An antibody against this site on a gammaproteobacterial DUF7683 domain-containing protein has to accommodate two kinds of chemistry: glutamate-rich loops, whose charges are costly to strip of water, and neighbouring aromatic and proline rings. Every structure and every effect on binding described here comes from computation rather than experiment.

Target: MIDFKYKVRRYIAEYSEETEELIAEHELIDFDLNKFKIEFGEINPEQPMFGCYPISPSNISFLEKYLGNELKWDFQKSSFFVEARAI

Starting Fv: VH: QVQLQQSGPRLVRPSQTLSLTCAISGDSITRRNLLWSWIRQSPSRGLEWLGRTFYHKEWYNYYAVSVKSRITVNPDTSRNQFTLQLNSVTPEDTALYYCARSGSDVFLRGDSGYWGQGTLVTVSS VL: QSALTQPASVSGSPGQSITISCTGTSSDVGGYILFSWYQQHPDKAPKVLLYDDSKRPSGVSSRFSGSKSGNTASLTISGLQAEDQADYHCSSDHLVRKWVFGGGTKLTVL

Predicted starting complex, target first:
Amino acid sequence: MIDFKYKVRRYIAEYSEETEELIAEHELIDFDLNKFKIEFGEINPEQPMFGCYPISPSNISFLEKYLGNELKWDFQKSSFFVEARAI
Amino acid sequence: QVQLQQSGPRLVRPSQTLSLTCAISGDSITRRNLLWSWIRQSPSRGLEWLGRTFYHKEWYNYYAVSVKSRITVNPDTSRNQFTLQLNSVTPEDTALYYCARSGSDVFLRGDSGYWGQGTLVTVSS
Amino acid sequence: QSALTQPASVSGSPGQSITISCTGTSSDVGGYILFSWYQQHPDKAPKVLLYDDSKRPSGVSSRFSGSKSGNTASLTISGLQAEDQADYHCSSDHLVRKWVFGGGTKLTVL
């Protein structure tokens, strides 16, 4: 059983491949932990996905269900990760 | 117990490729939420992370900008090991090289403390 | 360049307590920050003392403790002993893209 002692903000982090700087954070709406664990292969039942999970093109159709705005996916210019931050 | 055992040459000539191997026992290179890295240490730079490989449904690699054009880190799942290849070395690549296992999340428990024994690599004519 | 700032050296006498700081910047992290601390004696590999800010691996003395406030982690060593003379490195490895080390702190036990 996962213990959620923290309020967290769930988002997609976009980093520049050139500069390594954070370009943007794209909020995830209606985040579903169980579905995200399946999509990103997290099998540890004690893991609430508070880490950093790489996004590949195969994840795009899944993720777009949880985005309020269109995200321009350019994997040549950017790397993308599912991340969490404590509030 | 988890152990990382390093092997490879300690003398490499300038312009050649530095190649090191890290063999893993007591764990699997494909275990989720673990990162397999190469780090080096020199008096002028201290500890310097070079790059890593990890498995998360597929293989990923990330490299430090300073060596990105010259580095490759390759997993070998059949031998449960990973390698460092650093091309076109110069004397400034002389350092003590370590492999290491680390965790990738905020709540990883107990998984950040496994380092290889170190390999001093000298780049010299 | 190191994104984690440590003092270059600290000193203390046997039996005293000392604290080593490690400060990151918010621009260098995209999520929840967890710090680790490593002890390194001459000619040896770094050895983890603390992970997840304050947790000790099995076999690490309770004289080593950790805390964090904002982007600053602290390692406290109580009851200093001669064998504590070593280099101490902080790090943050919560970003899959990179592993960040501080510049290191040399502890001298007088």

Numbering is sequential along each chain and follows no antibody scheme. Each candidate is made from the best design so far, called the parent sequence.

## Candidate 1

The heavy-chain p.Lys57Tyr + p.Asp105Met variant is predicted to bind less avidly than the parent sequence. Lys57 in CDR-H2 hydrogen-bonds to the backbone of target Glu39, and Asp105 in CDR-H3 to target Gln47. Methionine is a poor substitute for a polar acceptor, but the variant cannot be placed reliably, so the cause is uncertain.

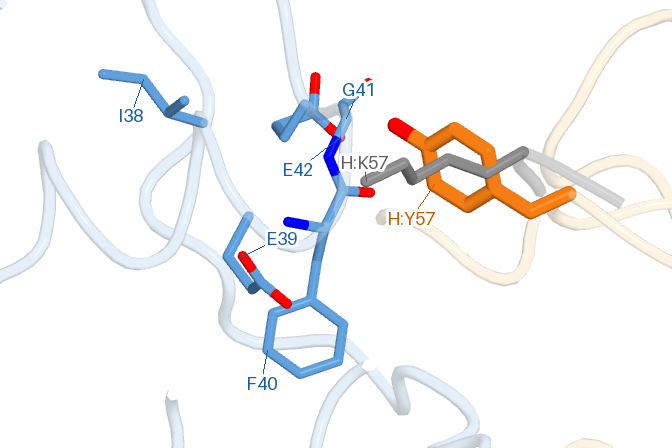
Heavy-chain p.Lys57Tyr near target Glu39, Phe40 and Gly41, with the old side chain gray, the new one orange and target residues blue. In every panel, a dashed line is a polar contact in that particular model; the text goes by what most predictions agree on, which may be fewer bonds.

## Candidate 2

I'd call heavy-chain p.Asn33Lys + p.Val106Phe neutral for predicted binding. In CDR-H1, Lys33 turns a hydrogen bond with target Glu42 into a salt bridge. In CDR-H3, Phe106 covers target Phe50 and Gly51, where valine only grazes Phe50. These contacts bring no net benefit, and neither mutation is kept.

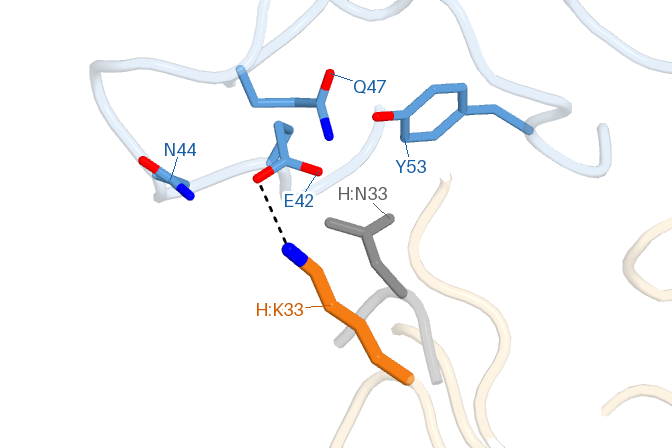
Heavy-chain p.Asn33Lys near target Glu42, Gln47 and Tyr53.

## Candidate 3

Versus the parent sequence, heavy-chain p.Glu58Gln is expected to bind about equally well. This CDR-H2 residue loses its hydrogen bond to target Ser56, and heavy-chain His56 leaves target Tyr53. Neither contact appears essential here, though Glu58 stays.

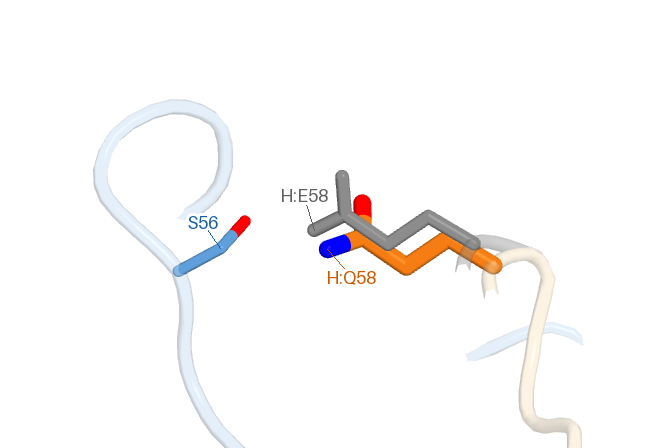
Heavy-chain p.Glu58Gln beside target Ser56.

## Candidate 4

The heavy-chain p.Asn33Arg + light-chain p.Val29Glu variant is predicted to bind about as well as the parent sequence. Arg33, like lysine, pairs with target Glu42, perhaps gaining no more than desolvation costs. Position 29 in CDR-L1 only brushes target Arg85 either way. The parent sequence stands.

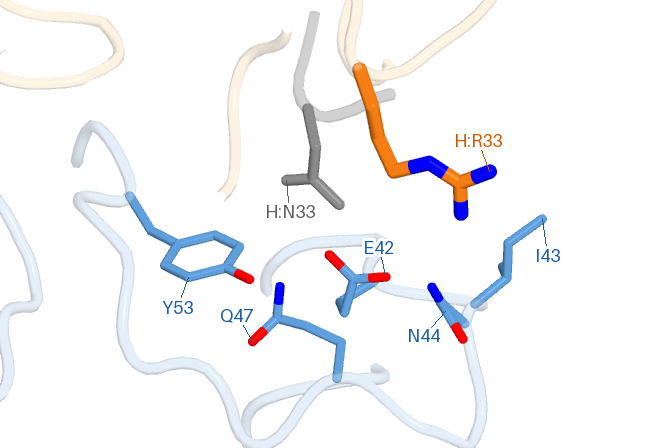
Heavy-chain p.Asn33Arg near target Glu42, Asn44 and Tyr53.

## Candidate 5

Heavy-chain p.Lys57Gly + light-chain p.Gly30Pro comes out neutral for modelled binding. Glycine gives up lysine's contacts with target Glu39, Phe40 and Gly41, while position 30 in CDR-L1 remains peripheral. Lys57 seems dispensable, unless the proline compensates. Neither mutation is carried forward.

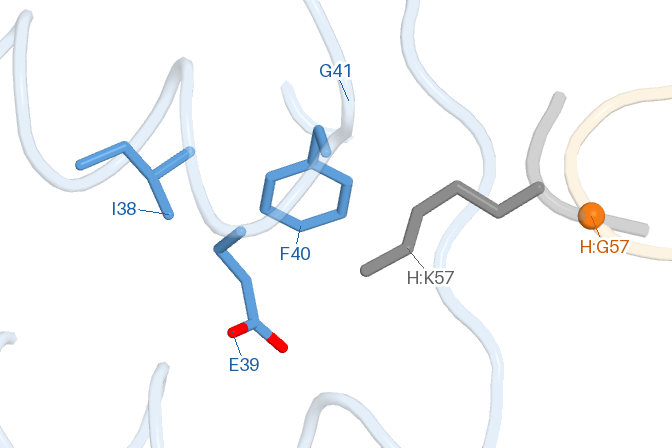
Heavy-chain p.Lys57Gly beside target Glu39, Phe40 and Gly41.

## Candidate 6

Versus the parent sequence, heavy-chain p.Val106Tyr is predicted to bind better. Tyrosine rests against target Phe50, which valine scarcely reaches, and light-chain Tyr32 gains contact with target Ala84. Aromatic packing is a plausible cause. Phenylalanine also reaches Phe50 in candidate 2, so the hydroxyl or that candidate's other mutation may account for the difference. Tyr106 is kept.

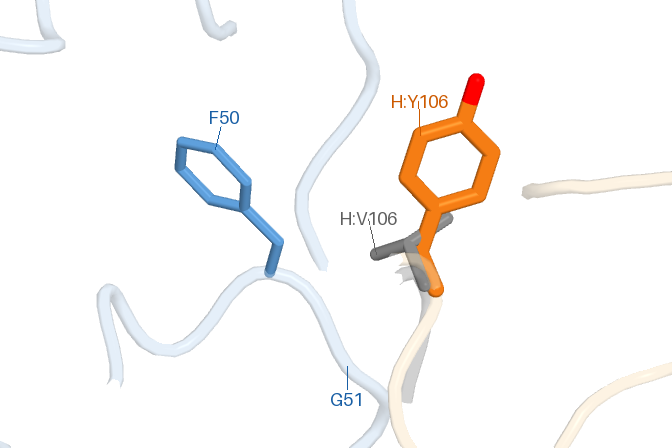
Heavy-chain p.Val106Tyr beside target Phe50 and Gly51.

## Candidate 7

The light-chain p.Val96Ile + p.Arg97His variant is expected to bind less avidly than the parent sequence. Both CDR-L3 positions keep their packing, collectively against target Tyr15, Cys52 and Phe81, and Ile96 also reaches target Pro54. The contacts do not explain the decline. Both mutations are dropped.

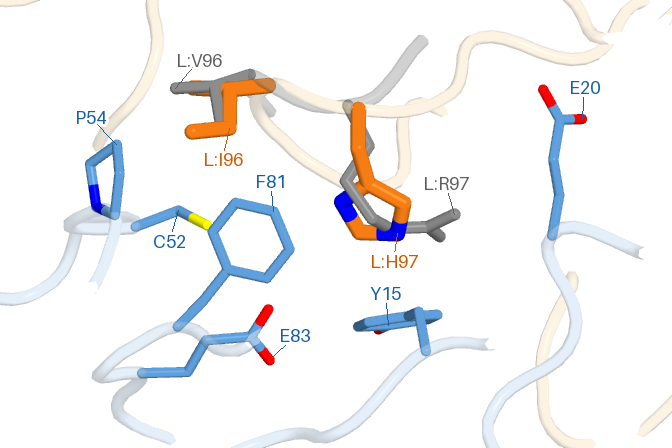
Light-chain p.Val96Ile + p.Arg97His near target Tyr15, Cys52, Pro54 and Phe81.

## Candidate 8

I'd call heavy-chain p.Tyr60Trp + p.Ser104Asn a predicted winner for binding. In CDR-H2, the larger ring of Trp60 stays on target Pro54 and extends to Ser56. In CDR-H3, Asn104 hydrogen-bonds to the backbone of target Cys52, which the shorter serine only skims. Either could supply the gain, and both enter the parent sequence.

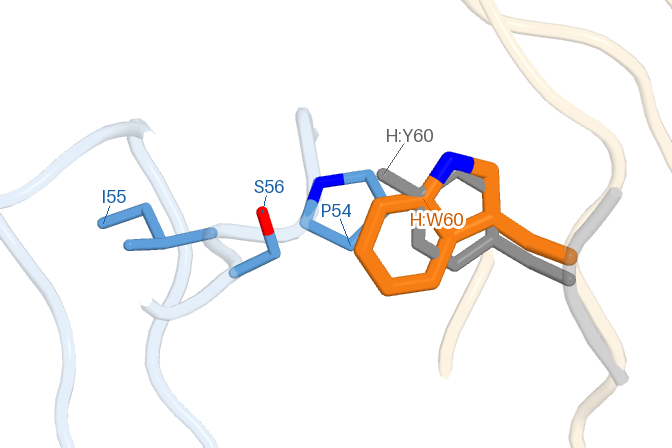
Heavy-chain p.Tyr60Trp beside target Pro54, Ile55 and Ser56.

## Candidate 9

Versus the parent sequence, light-chain p.Tyr32Ser + p.Lys98Arg is computed to bind far better. Ser32 in CDR-L1 preserves contact with target Arg85 and adds a hydrogen bond to the Ala84 backbone. Arg98 in CDR-L3 moves a salt bridge from target Glu20 to Glu21.

The Fv also repositions, with heavy-chain His56 bonding to the backbone of target Phe40, and the heavy-chain Val65 backbone to target Glu20. The smaller serine may permit a closer fit, but neither mutation is tested alone. Both are kept.

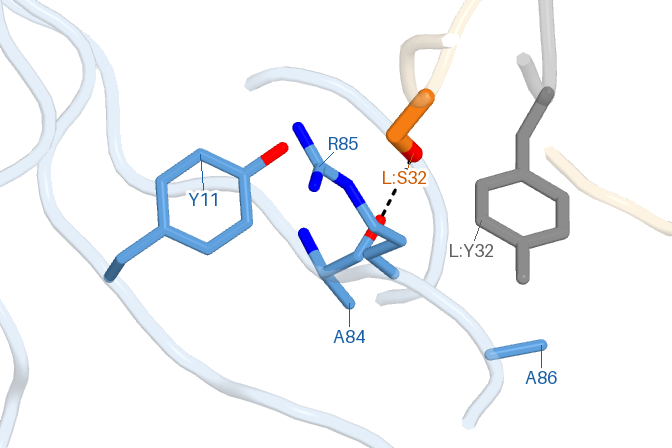
Light-chain p.Tyr32Ser near target Tyr11, Ala84 and Arg85.

## Candidate 10

The heavy-chain p.Asn104Thr + p.Asp105Leu variant is predicted to bind far less avidly than the parent sequence. Thr104 loses target Cys52, and Leu105 bonds to that residue through its backbone while forfeiting aspartate's bond to target Gln47. Heavy-chain Tyr106 and Phe107 leave target Phe50 and Pro48, respectively, suggesting that the original polar pair positions CDR-H3. That pair stays.

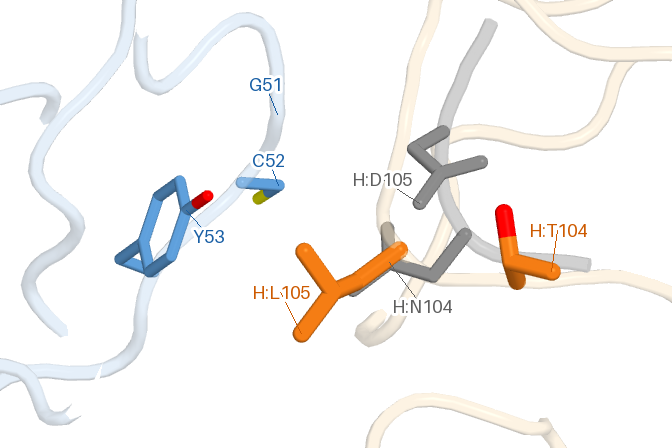
Heavy-chain p.Asn104Thr + p.Asp105Leu near target Cys52 and Tyr53, with the old binder laid onto the new pose.

## Candidate 11

I'd call light-chain p.His94Ile + p.Arg97Trp a loser by a wide margin for predicted binding. Ile94 in CDR-L3 cannot make histidine's hydrogen bond to target Tyr15. Trp97 touches more surface and bonds to the backbone of target Glu20, but sacrifices the salt bridge to Glu17. Extra bulk apparently cannot replace these polar pairings, and the candidate is discarded.

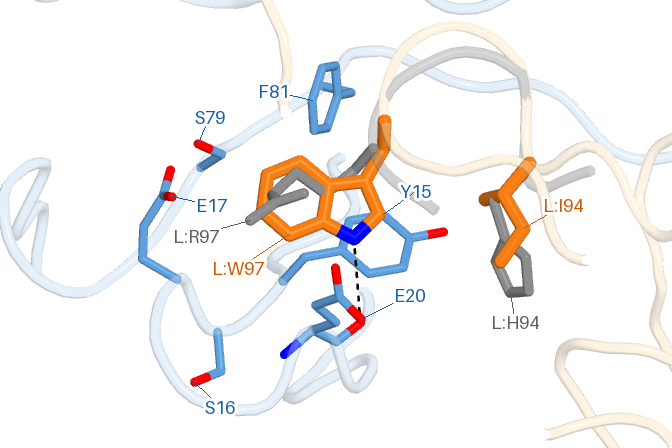
Light-chain p.His94Ile + p.Arg97Trp near target Tyr15, Glu17, Glu20 and Phe81.

## Candidate 12

Versus the parent sequence, heavy-chain p.Trp60Leu + p.Phe107Trp is expected to bind far worse. Leu60 still meets target Pro54, but Trp107 trades target Pro48 for Phe50 and the stretch from Ala84 to Ala86. The Fv shifts and heavy-chain Tyr106 loses Phe50, possibly displaced by its larger neighbour. Neither mutation is kept.

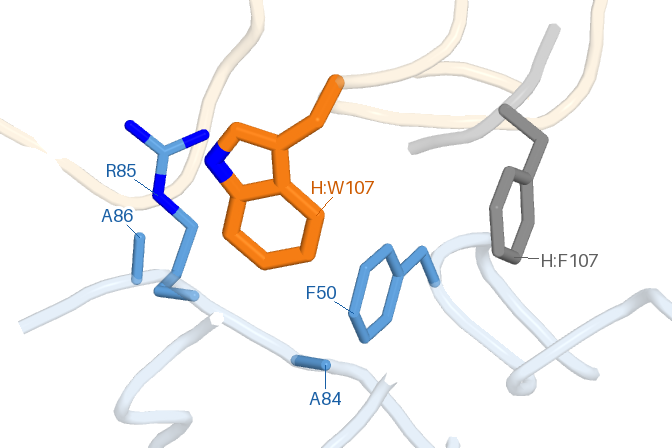
Heavy-chain p.Phe107Trp near target Phe50, Ala84 and Arg85, with the old binder superposed on the new pose.

## Candidate 13

The heavy-chain p.Tyr106Val + light-chain p.Val96Pro variant is predicted to bind far less avidly than the parent sequence. Restoring valine removes the contact with target Phe50, consistent with candidate 6. Pro96 keeps target Phe81 but loses Cys52, and its constrained backbone may add to the cost. The parent sequence is unchanged.

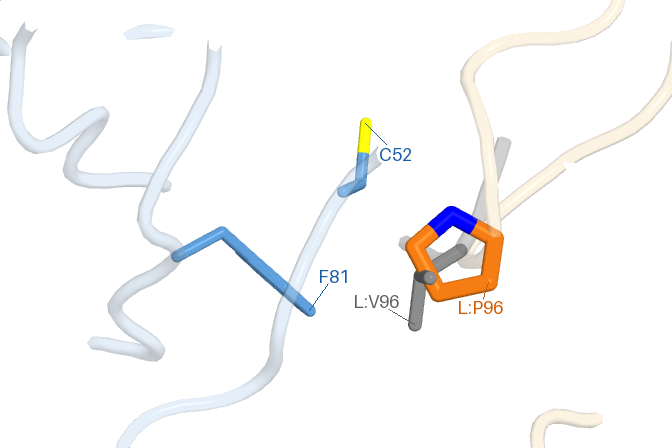
Light-chain p.Val96Pro beside target Cys52 and Phe81.

## Candidate 14

Heavy-chain p.His56Pro + p.Phe107Leu is a loser for modelled binding. Proline, lacking a donor, gives up histidine's bond to the target Phe40 backbone, and also loses contact with Tyr53. Leu107 moves from target Pro48 to Tyr6 and Phe50 as the Fv resettles. Either change could be responsible, and both are dropped.

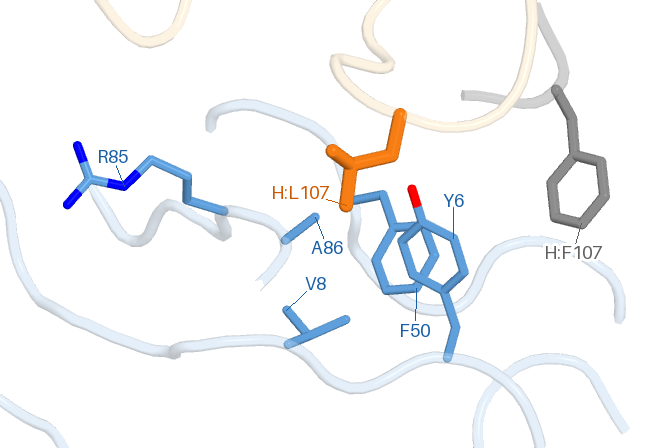
Heavy-chain p.Phe107Leu near target Tyr6 and Phe50, with the old binder overlaid on the new pose.

## Candidate 15

Versus the parent sequence, heavy-chain p.Phe54Leu + light-chain p.Arg98Lys is predicted to bind worse. Leu54 in CDR-H2 loses the ring's contact with target Pro54, while Lys98 loses the salt bridge to target Glu21 and merely grazes Glu20. The binding orientation changes too, and the two effects cannot be separated. Neither mutation is retained.

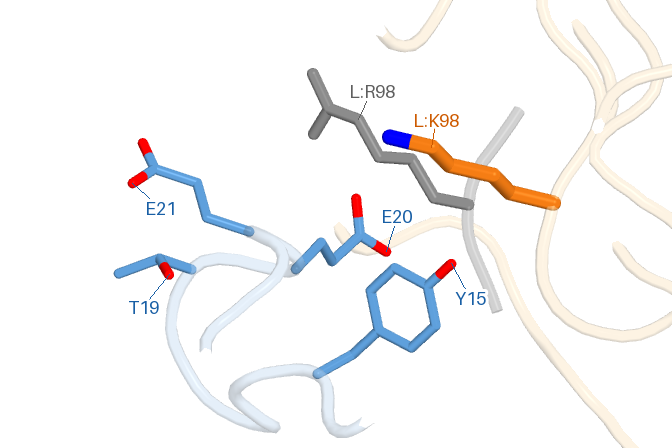
Light-chain p.Arg98Lys near target Tyr15, Glu20 and Glu21.

## The resulting interface

Candidate 9 is the best overall, predicted to bind far better than the start, with a confidently modelled interface. It carries heavy-chain p.Tyr60Trp + p.Ser104Asn + p.Val106Tyr and light-chain p.Tyr32Ser + p.Lys98Arg.

Final Fv: VH: QVQLQQSGPRLVRPSQTLSLTCAISGDSITRRNLLWSWIRQSPSRGLEWLGRTFYHKEWWNYYAVSVKSRITVNPDTSRNQFTLQLNSVTPEDTALYYCARSGNDYFLRGDSGYWGQGTLVTVSS VL: QSALTQPASVSGSPGQSITISCTGTSSDVGGSILFSWYQQHPDKAPKVLLYDDSKRPSGVSSRFSGSKSGNTASLTISGLQAEDQADYHCSSDHLVRRWVFGGGTKLTVL

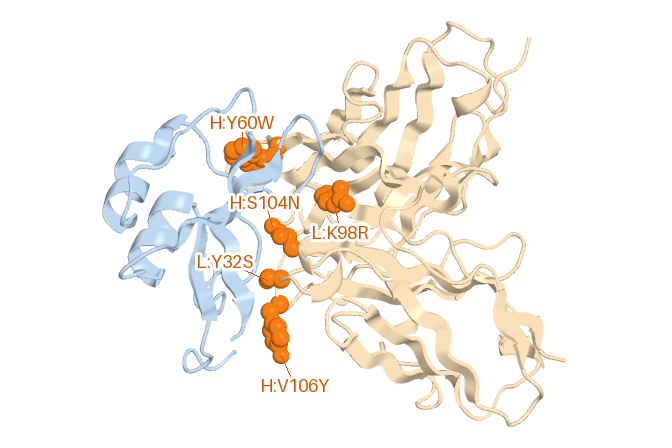
The final complex, with the target pale blue, the binder pale orange and side chains that differ from the start as orange spheres.

The predictions favor heavy-chain aromatics against the target's rings: Tyr106 on Phe50, Phe54 and Trp60 on Pro54, and Phe107 on Pro48. Only the benefit of Tyr106 is isolated; the other preferences are inferred from paired mutations.

They also favor well-placed hydrogen bonds, from heavy-chain His56, Asn104 and Asp105 to target Phe40, Cys52 and Gln47, and from light-chain Ser32 and His94 to target Ala84 and Tyr15. Light-chain Arg97 and Arg98 complement target Glu17 and Glu21, while compact, nonpolar light-chain Val96 fits against target Cys52 and Phe81.

Heavy-chain positions 33, 57 and 58 appear tolerant. The changes to avoid, by these predictions, are replacing the favored polar side chains with hydrophobic ones, shrinking the aromatics, enlarging heavy-chain Phe107, and placing proline at heavy-chain 56 or light-chain 96.